The target is a KaiB domain-containing protein from Hymenobacteraceae.

Target sequence: MHVFQLYINGHSPNSIEAVDTLLKICRENLNGNYQLDIIDIQKEPDKAEEAGIIAIPTLIRIAPTPVNRIIGALNVRSRVLAGLGIPSMHK

Starting nanobody, numbered sequentially along the chain: QVQLVESGGGLVQAGGSLRLSCGASGTISIGYEMGWYRQASGKQRELVASILFDGSTDYADSVKGRFTISRDNAKNTVYLQMNSLKPEDTAVYYCKARNAARPGSPAYWGQGTQVTVSS

Predicted complex (target, then binder):
């Protein structure tokens, strides 16, 4: 089971693209066996501070271990897949 | 809780057009998928169109080329433009929202709006 946190800034274009890219990857590769928490720093700035978020968007994979962070360029599918350790499945 | 309110239904002659709107109230996160379903009398509810937050869409074969789904993220509103309407399109149209970030969470449904297409 994959557990993710995605830190975004409201409806900024980079935030929208990050959410969409990540959800498409999860749908195509994880067969519903995931949980994504989307944290909007406009609404929950304390959570971003506690997690040490220094740039938006940032994706944190909580599970499976080890914990991994991907900062920026979250609209690039191959970068997200590689950073999450999810094999790219062609066909 | 999320509440969905449909509007724009009504009676129209075949070949005509209608535009449905679905406004969301409550907390709709950026990760929600939105869509339109319809249910004709005595039939099962069927997908008409769905749209992701980035605007990518999916349509039932029966409506491709005639219906267009769109989304205004700033207003949390989803639209269904229905052109070249046929009597077979007569149904109650429902708006649906689903949190794609959390598979297994329940979907939210509107109360529906009646669309009647006369020959």
């Amino acid at each position: 089971m994959h557990v993710f946190q995605l830190y975004i800034n409201g409806h900024s274009p980079n935030s929208i693209e990050a959410v969409d890219t990540l959800l498409k990857i999860c749908r195509e590769n994880l067969n519903g066996n995931y949980q994504l928490d989307i944290i909007d720093i406009q609404k929950e700035p304390d959570k971003a501070e506690e997690a040490g978020i220094i740039a938006i968007p940032t994706l944190i994979r909580i599970a499976p271990t080890p914990v991994n962070r991907i900062i920026g360029a979250l609209n690039v599918r191959s970068r997200v897949l590689a950073g999450l350790g999810i094999p790219s499945m062609h066909k | 809780q999320v509440q969905l309110v449909e509007s724009g239904g009504g009676l129209v002659q075949a070949g005509g057009s209608l535009r449905l709107s679905c406004g969301a109230s409550g907390t709709i996160s950026i990760g929600y998928e939105m869509g339109w379903y319809r249910q004709a009398s005595g039939k099962q509810r069927e997908l008409v169109a769905s749209i992701l937050f980035d605007g990518s869409t999916d349509y039932a074969d029966s409506v491709k080329g005639r219906f267009t789904i769109s989304r205004d993220n700033a207003k949390n509103t989803v639209y269904l433009q229905m052109n070249s309407l046929k009597p077979e399109d007569t149904a109650v149209y429902y708006c649906k929202a689903r949190n794609a970030a959390r598979p297994g969470s329940p979907a939210y449904w509107g109360q529906g709006t009646q669309v009647t297409v006369s020959s």

All structures and binding effects here are computed, not measured, and may be mistaken.

The first candidate, S29D/F53Y, is a better predicted binder than the starting nanobody. In CDR2, F53 rests against the target's H11 and I16. Tyrosine keeps the ring on I16 and adds a hydrogen bond to H11, while the binder's backbone at 53 and 54 now bonds to the target's D20. In CDR1, S29 has no lasting contact and D29 only grazes H11. The contacts point to the tyrosine, although the mutations are not tested apart. Both enter the template, the best design so far.

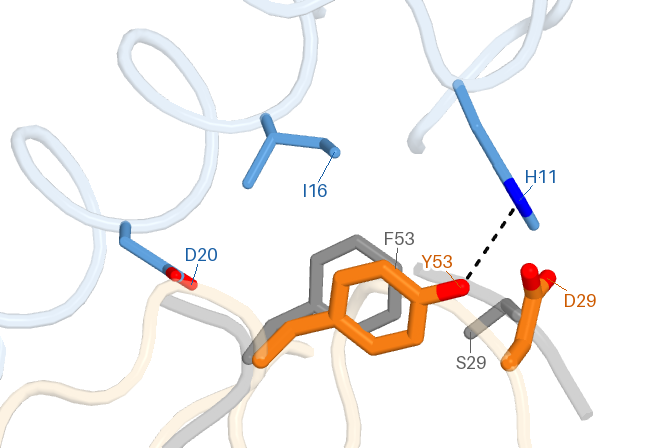
S29D/F53Y near the target's H11, I16 and D20, with old side chains in gray, new ones in orange and target residues in blue. Dashes in these pictures mark polar contacts in a single prediction; only those that persist from model to model count as bonds in the text.

Y53Q brings a large predicted loss, and the binder no longer has a reliable placement. Glutamine can form hydrogen bonds, but it lacks the flat ring that tyrosine lays against the target's I16. Polarity alone appears insufficient here.

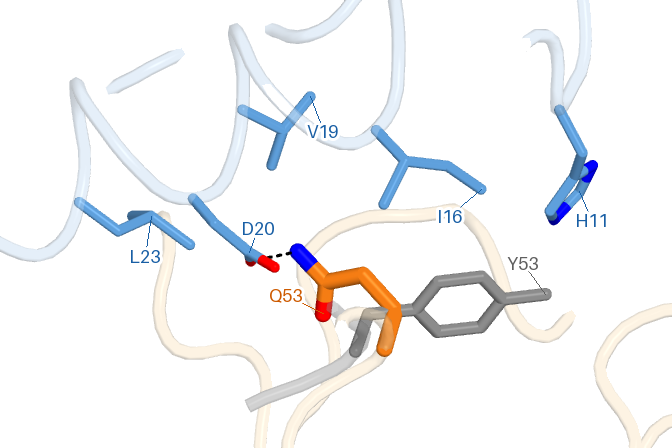
Y53Q with the target's H11, I16, V19, D20 and L23.

L52P/Y53W is predicted to bind more weakly than the template, and its position on the target is uncertain. Proline removes a leucine that leans on the target's D20 and K24, and it restricts the CDR2 backbone. Tryptophan remains aromatic, but is bulkier and lacks the tyrosine hydroxyl. Either could be responsible.

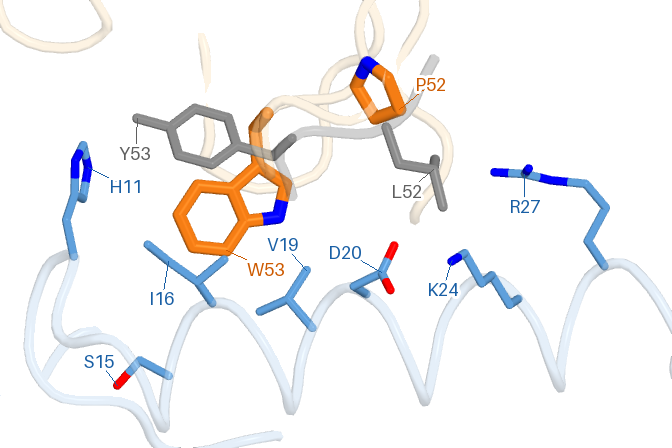
L52P/Y53W with the target's H11, S15, I16, V19, D20, K24 and R27.

With Y53N, the candidate is a poorer predicted binder. The short asparagine gives up the target's H11 and I16 and only brushes D20, and the binder's L52 also loses touch with D20. This again suggests a need for the ring, though the contacts do not explain why asparagine costs less than glutamine.

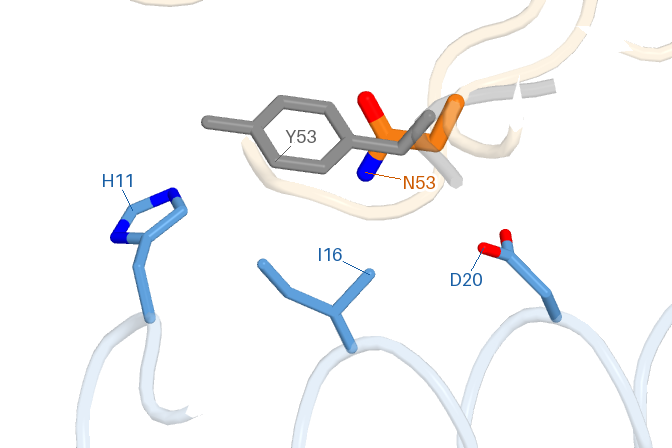
Y53N beside the target's H11, I16 and D20.

D54E/A100T is predicted to bind far more weakly, with no dependable pose. The template's D54 forms a salt bridge with the target's K24 but also lies near the like-charged D20, and glutamate keeps that charge on a longer arm. In CDR3, threonine puts a branched, polar group where A100 meets the target's hydrophobic L23. The two effects cannot be separated.

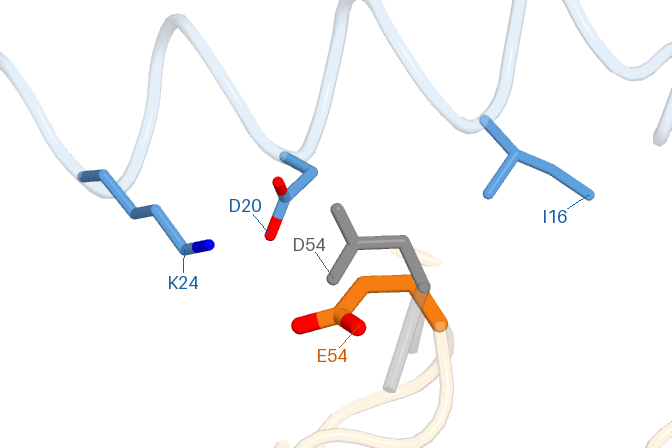
D54E with the target's I16, D20 and K24.

E33D/Y53W/S56Q gives a predicted loss. Shortening E33 in CDR1 breaks its salt bridge to the target's R27, and Q56 trades the serine's hydrogen bond to K24 for a glancing contact with R27. W53 lies against D20, L23 and K24, away from the tyrosine's partners H11 and I16, while the binder's I30 leaves the target's I8, I16 and I38. The binder seems to have shifted as a whole, which cannot be pinned on any one mutation.

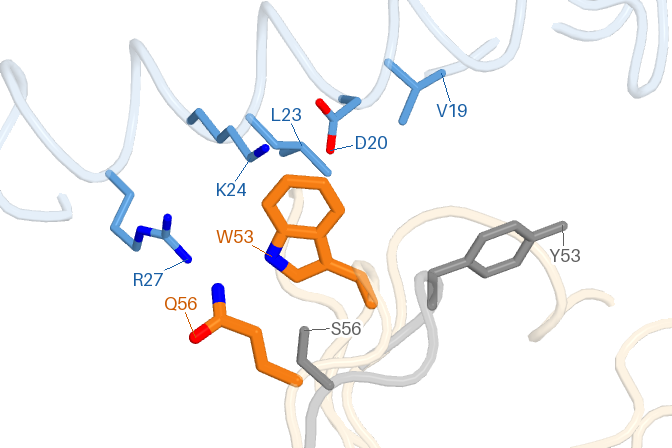
Y53W and S56Q with the target's V19, D20, L23, K24 and R27, the old binder laid onto the new pose.

I30R/R102L is a much poorer predicted binder and finds no convincing fit. In the template, I30 of CDR1 nestles among the target's I8, H11, I16, V19 and I38, a largely hydrophobic patch where arginine's charge would be costly to bury. R102L makes the opposite exchange in CDR3, removing a salt bridge to the target's D37 and a contact with Q35. Both are plausible causes.

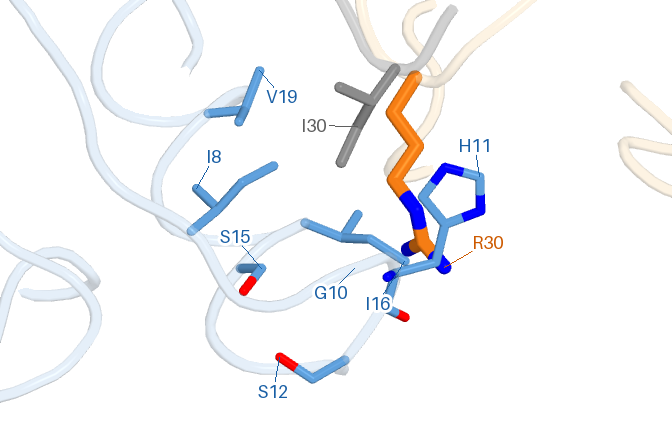
I30R, laid onto the earlier design's pose, with the target's I8, G10, H11, S12, S15, I16 and V19.

A large predicted loss follows S50T/R102G, and the complex cannot be placed with confidence. The binder's S50 has no stable target contact, so threonine would probably act through the nanobody's own structure. Glycine at 102 removes the side chain that meets the target's Q35 and D37, and may also loosen CDR3. This pair does not tell us whether the salt bridge itself matters.

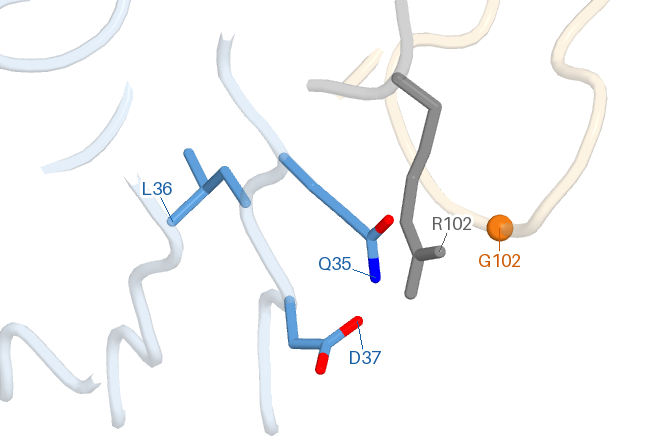
R102G, laid onto the earlier design's pose, with the target's Q35, L36 and D37.

P103L alone is predicted to weaken binding greatly, leaving the pose unresolved. P103 in CDR3 sits against the target's G32 and Y34. Leucine is also nonpolar, so the likely explanation is shape: proline's compact ring fits this surface and restrains the loop, whereas leucine is larger and more flexible.

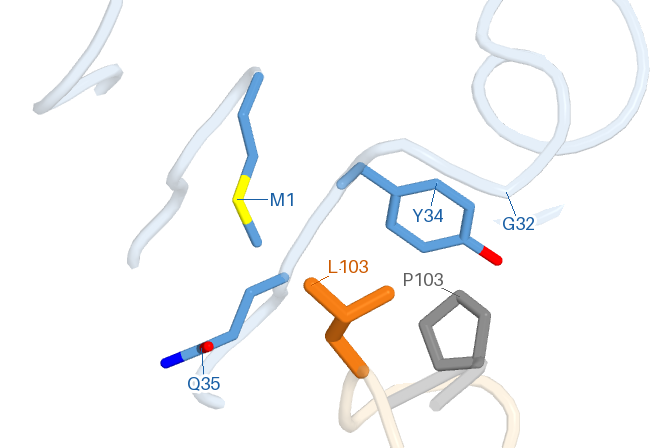
P103L, laid onto the earlier design's pose, with the target's M1, G32, Y34 and Q35.

Y53N/A101P is a far poorer predicted binder, with no settled orientation. The template's A101 touches the target's strand residue L36 and pairs with it backbone to backbone. Proline has no amide hydrogen and suits strand pairing badly. Since Y53N alone gives a milder loss, A101P probably adds damage of its own.

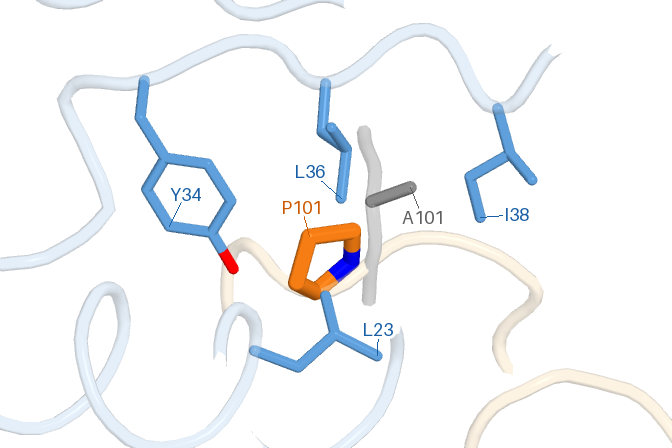
A101P, laid onto the earlier design's pose, with the target's L23, Y34, L36 and I38.

For L52A/Y53I/A101Y, the predicted loss is large and no trustworthy pose emerges. Alanine shortens the side chain that reaches the target's D20 and K24, and isoleucine cannot reproduce the tyrosine's hydrogen bond to H11. Y101 brings a large ring to where the backbone runs close to the target's L36. Crowding there is plausible, but so is damage to CDR2.

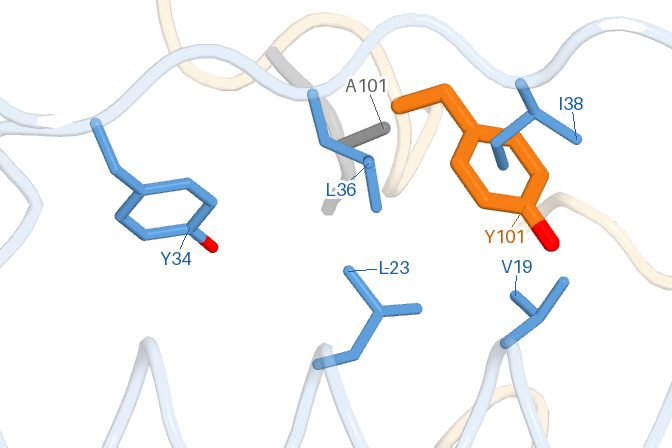
A101Y, laid onto the earlier design's pose, with the target's V19, L23, Y34, L36 and I38.

D54S is predicted to bind more tightly. The binder gives up its salt bridge to the target's K24, but also sheds the negative charge beside D20. Serine hydrogen-bonds to D20, and the binder's S56 now does so too, while L52 slips off that residue. Replacing repulsion with a small donor apparently outweighs the lost salt bridge. S54 joins the template.

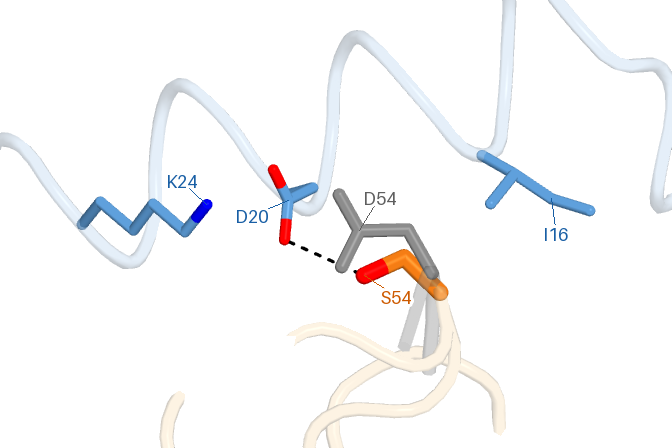
D54S with the target's I16, D20 and K24.

Y53R makes a much poorer predicted binder than this new template. Arginine still lies against the target's H11, but loses the hydrogen bond to it and the contact with I16. A long, charged chain seems a poor substitute for a ring on this partly hydrophobic surface.

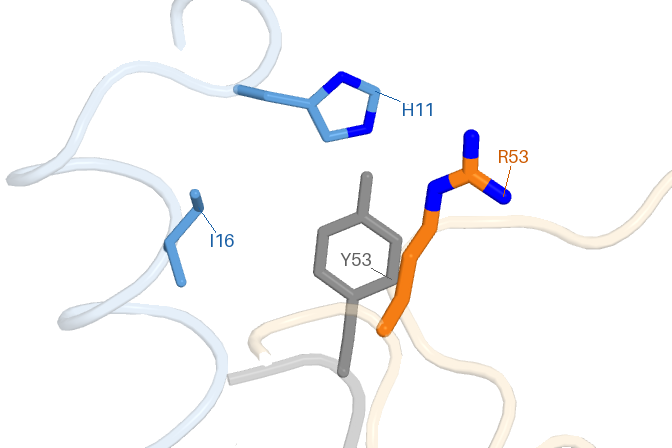
Y53R beside the target's H11 and I16.

A100I/R102Q/G104R leaves predicted binding about the same, so the template stays. Like alanine, I100 touches the target's L23 and bonds to Y34 through the backbone. Q102 exchanges the salt bridge with D37 for a hydrogen bond to the backbone of L36, and R104 reaches the target's M1, where glycine has no regular partner. The salt bridge thus looks replaceable, although gains and losses may be cancelling.

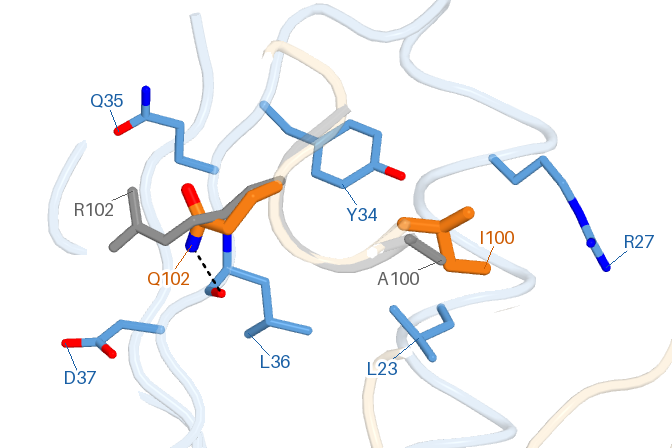
A100I and R102Q with the target's L23, R27, Y34, Q35, L36 and D37.

Y53T/P103F is predicted to bind much more weakly, and its docking becomes uncertain. Threonine removes the ring that spans the target's H11 and I16, while phenylalanine replaces the compact proline against G32 and Y34. Both positions have already proved sensitive to single mutations, so either or both may contribute.

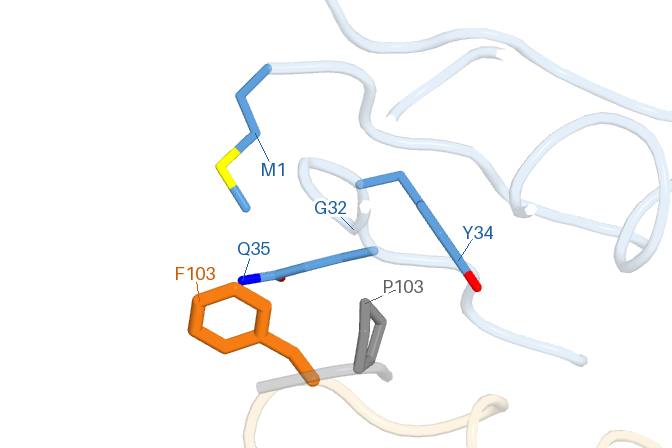
P103F, laid onto the earlier design's pose, with the target's M1, G32, Y34 and Q35.

S54H produces a large predicted loss. Histidine spreads over the target's I16, E17 and D20 and keeps a hydrogen bond to D20 through the backbone, and the binder's L52 regains D20. However, the binder's S56 loses its hydrogen bonds to D20 and K24. The bulky ring probably disturbs this polar network, so touching more of the target need not help.

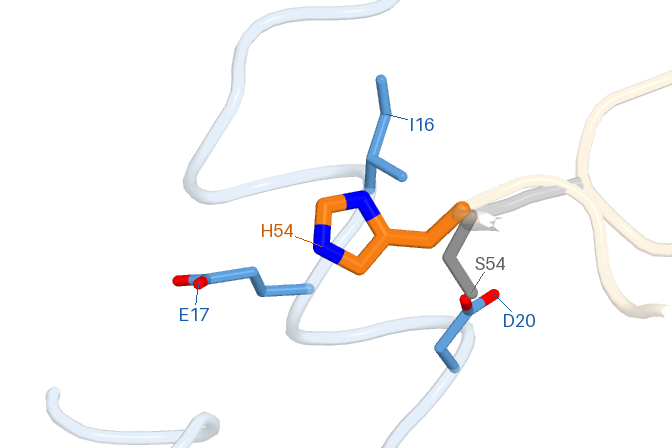
S54H with the target's I16, E17 and D20.

With A100I/R102Q, predicted binding is essentially unchanged, and the template is kept. I100 again preserves the contacts with the target's L23 and Y34, and Q102 again swaps D37 for the backbone of L36. The result is similar with or without G104R, so that arginine's contact with M1 seems to add little here.

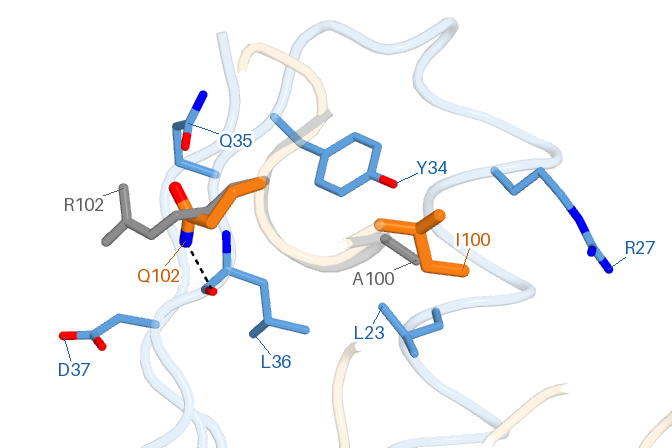
A100I and R102Q with the target's L23, R27, Y34, Q35, L36 and D37.

R102Q/G104R/S105D delivers a predicted gain and becomes the template. Q102 bonds to the backbone of the target's L36 in place of the D37 salt bridge, R104 only skims M1, and the binder's A101 now also reaches the target's I38. Neither serine nor aspartate at 105 holds a target contact. This candidate differs from A100I/R102Q/G104R in keeping A100 and adding D105, so either may matter, perhaps by adjusting how CDR3 sits. The contacts do not settle the cause.

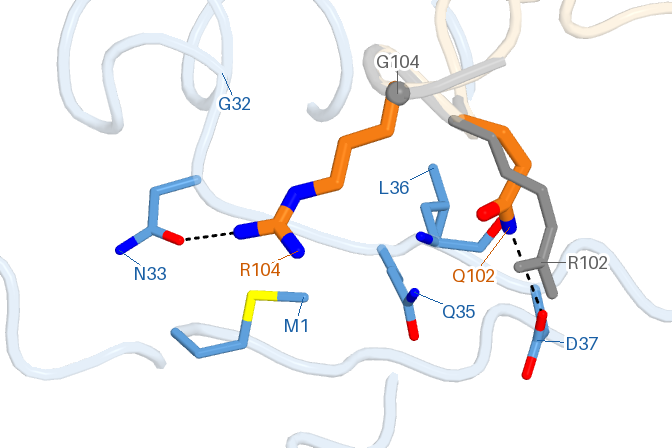
R102Q and G104R with the target's M1, G32, N33, Q35, L36 and D37.

The best design overall carries S29D/F53Y/D54S/R102Q/G104R/S105D. It is a far better predicted binder than the starting nanobody, with moderate confidence in its modelled interface.

Final sequence: QVQLVESGGGLVQAGGSLRLSCGASGTIDIGYEMGWYRQASGKQRELVASILYSGSTDYADSVKGRFTISRDNAKNTVYLQMNSLKPEDTAVYYCKARNAAQPRDPAYWGQGTQVTVSS

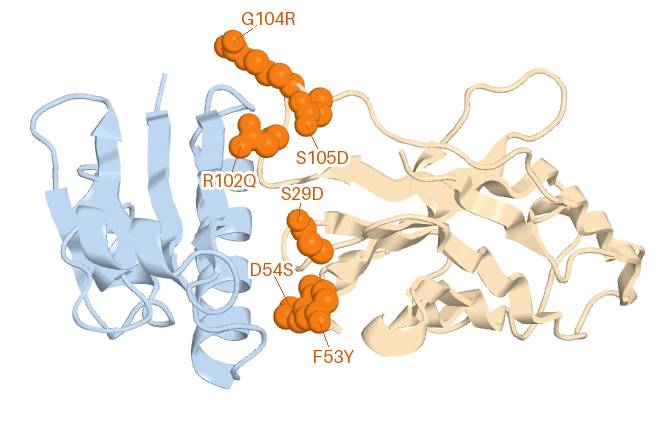
The final complex, with the target in pale blue, the binder in pale orange and side chains that differ from the start as orange spheres.

Against this target, the predictions favor a hydrophobic side chain at binder position 30, where isoleucine covers the target's I8, I16, V19 and I38, and tyrosine at 53, which combines a ring on I16 with a hydrogen bond to H11. Along the target's helix, they favor small, neutral hydrogen-bonding residues at 54 and 56, with both serines engaging D20 and S56 also reaching K24. The binder's L52 rests on K24 and its E33 pairs with R27, though neither is tested alone.

In CDR3, the predictions favor a nonpolar residue at 100 against the target's L23, alanine at 101 with its backbone paired to L36, and proline at 103 against G32 and Y34. Position 102 accommodates arginine reaching D37 or glutamine bonding to the L36 backbone, and the best design has glutamine together with R104 and D105, whose individual roles are unclear.

The predictions argue most directly against replacing the binder's Y53 or P103, and against negative charge or bulk at 54. On the weaker evidence of combined mutations, they also discourage a charge at 30, proline or a large ring at 101, and leucine or glycine at 102.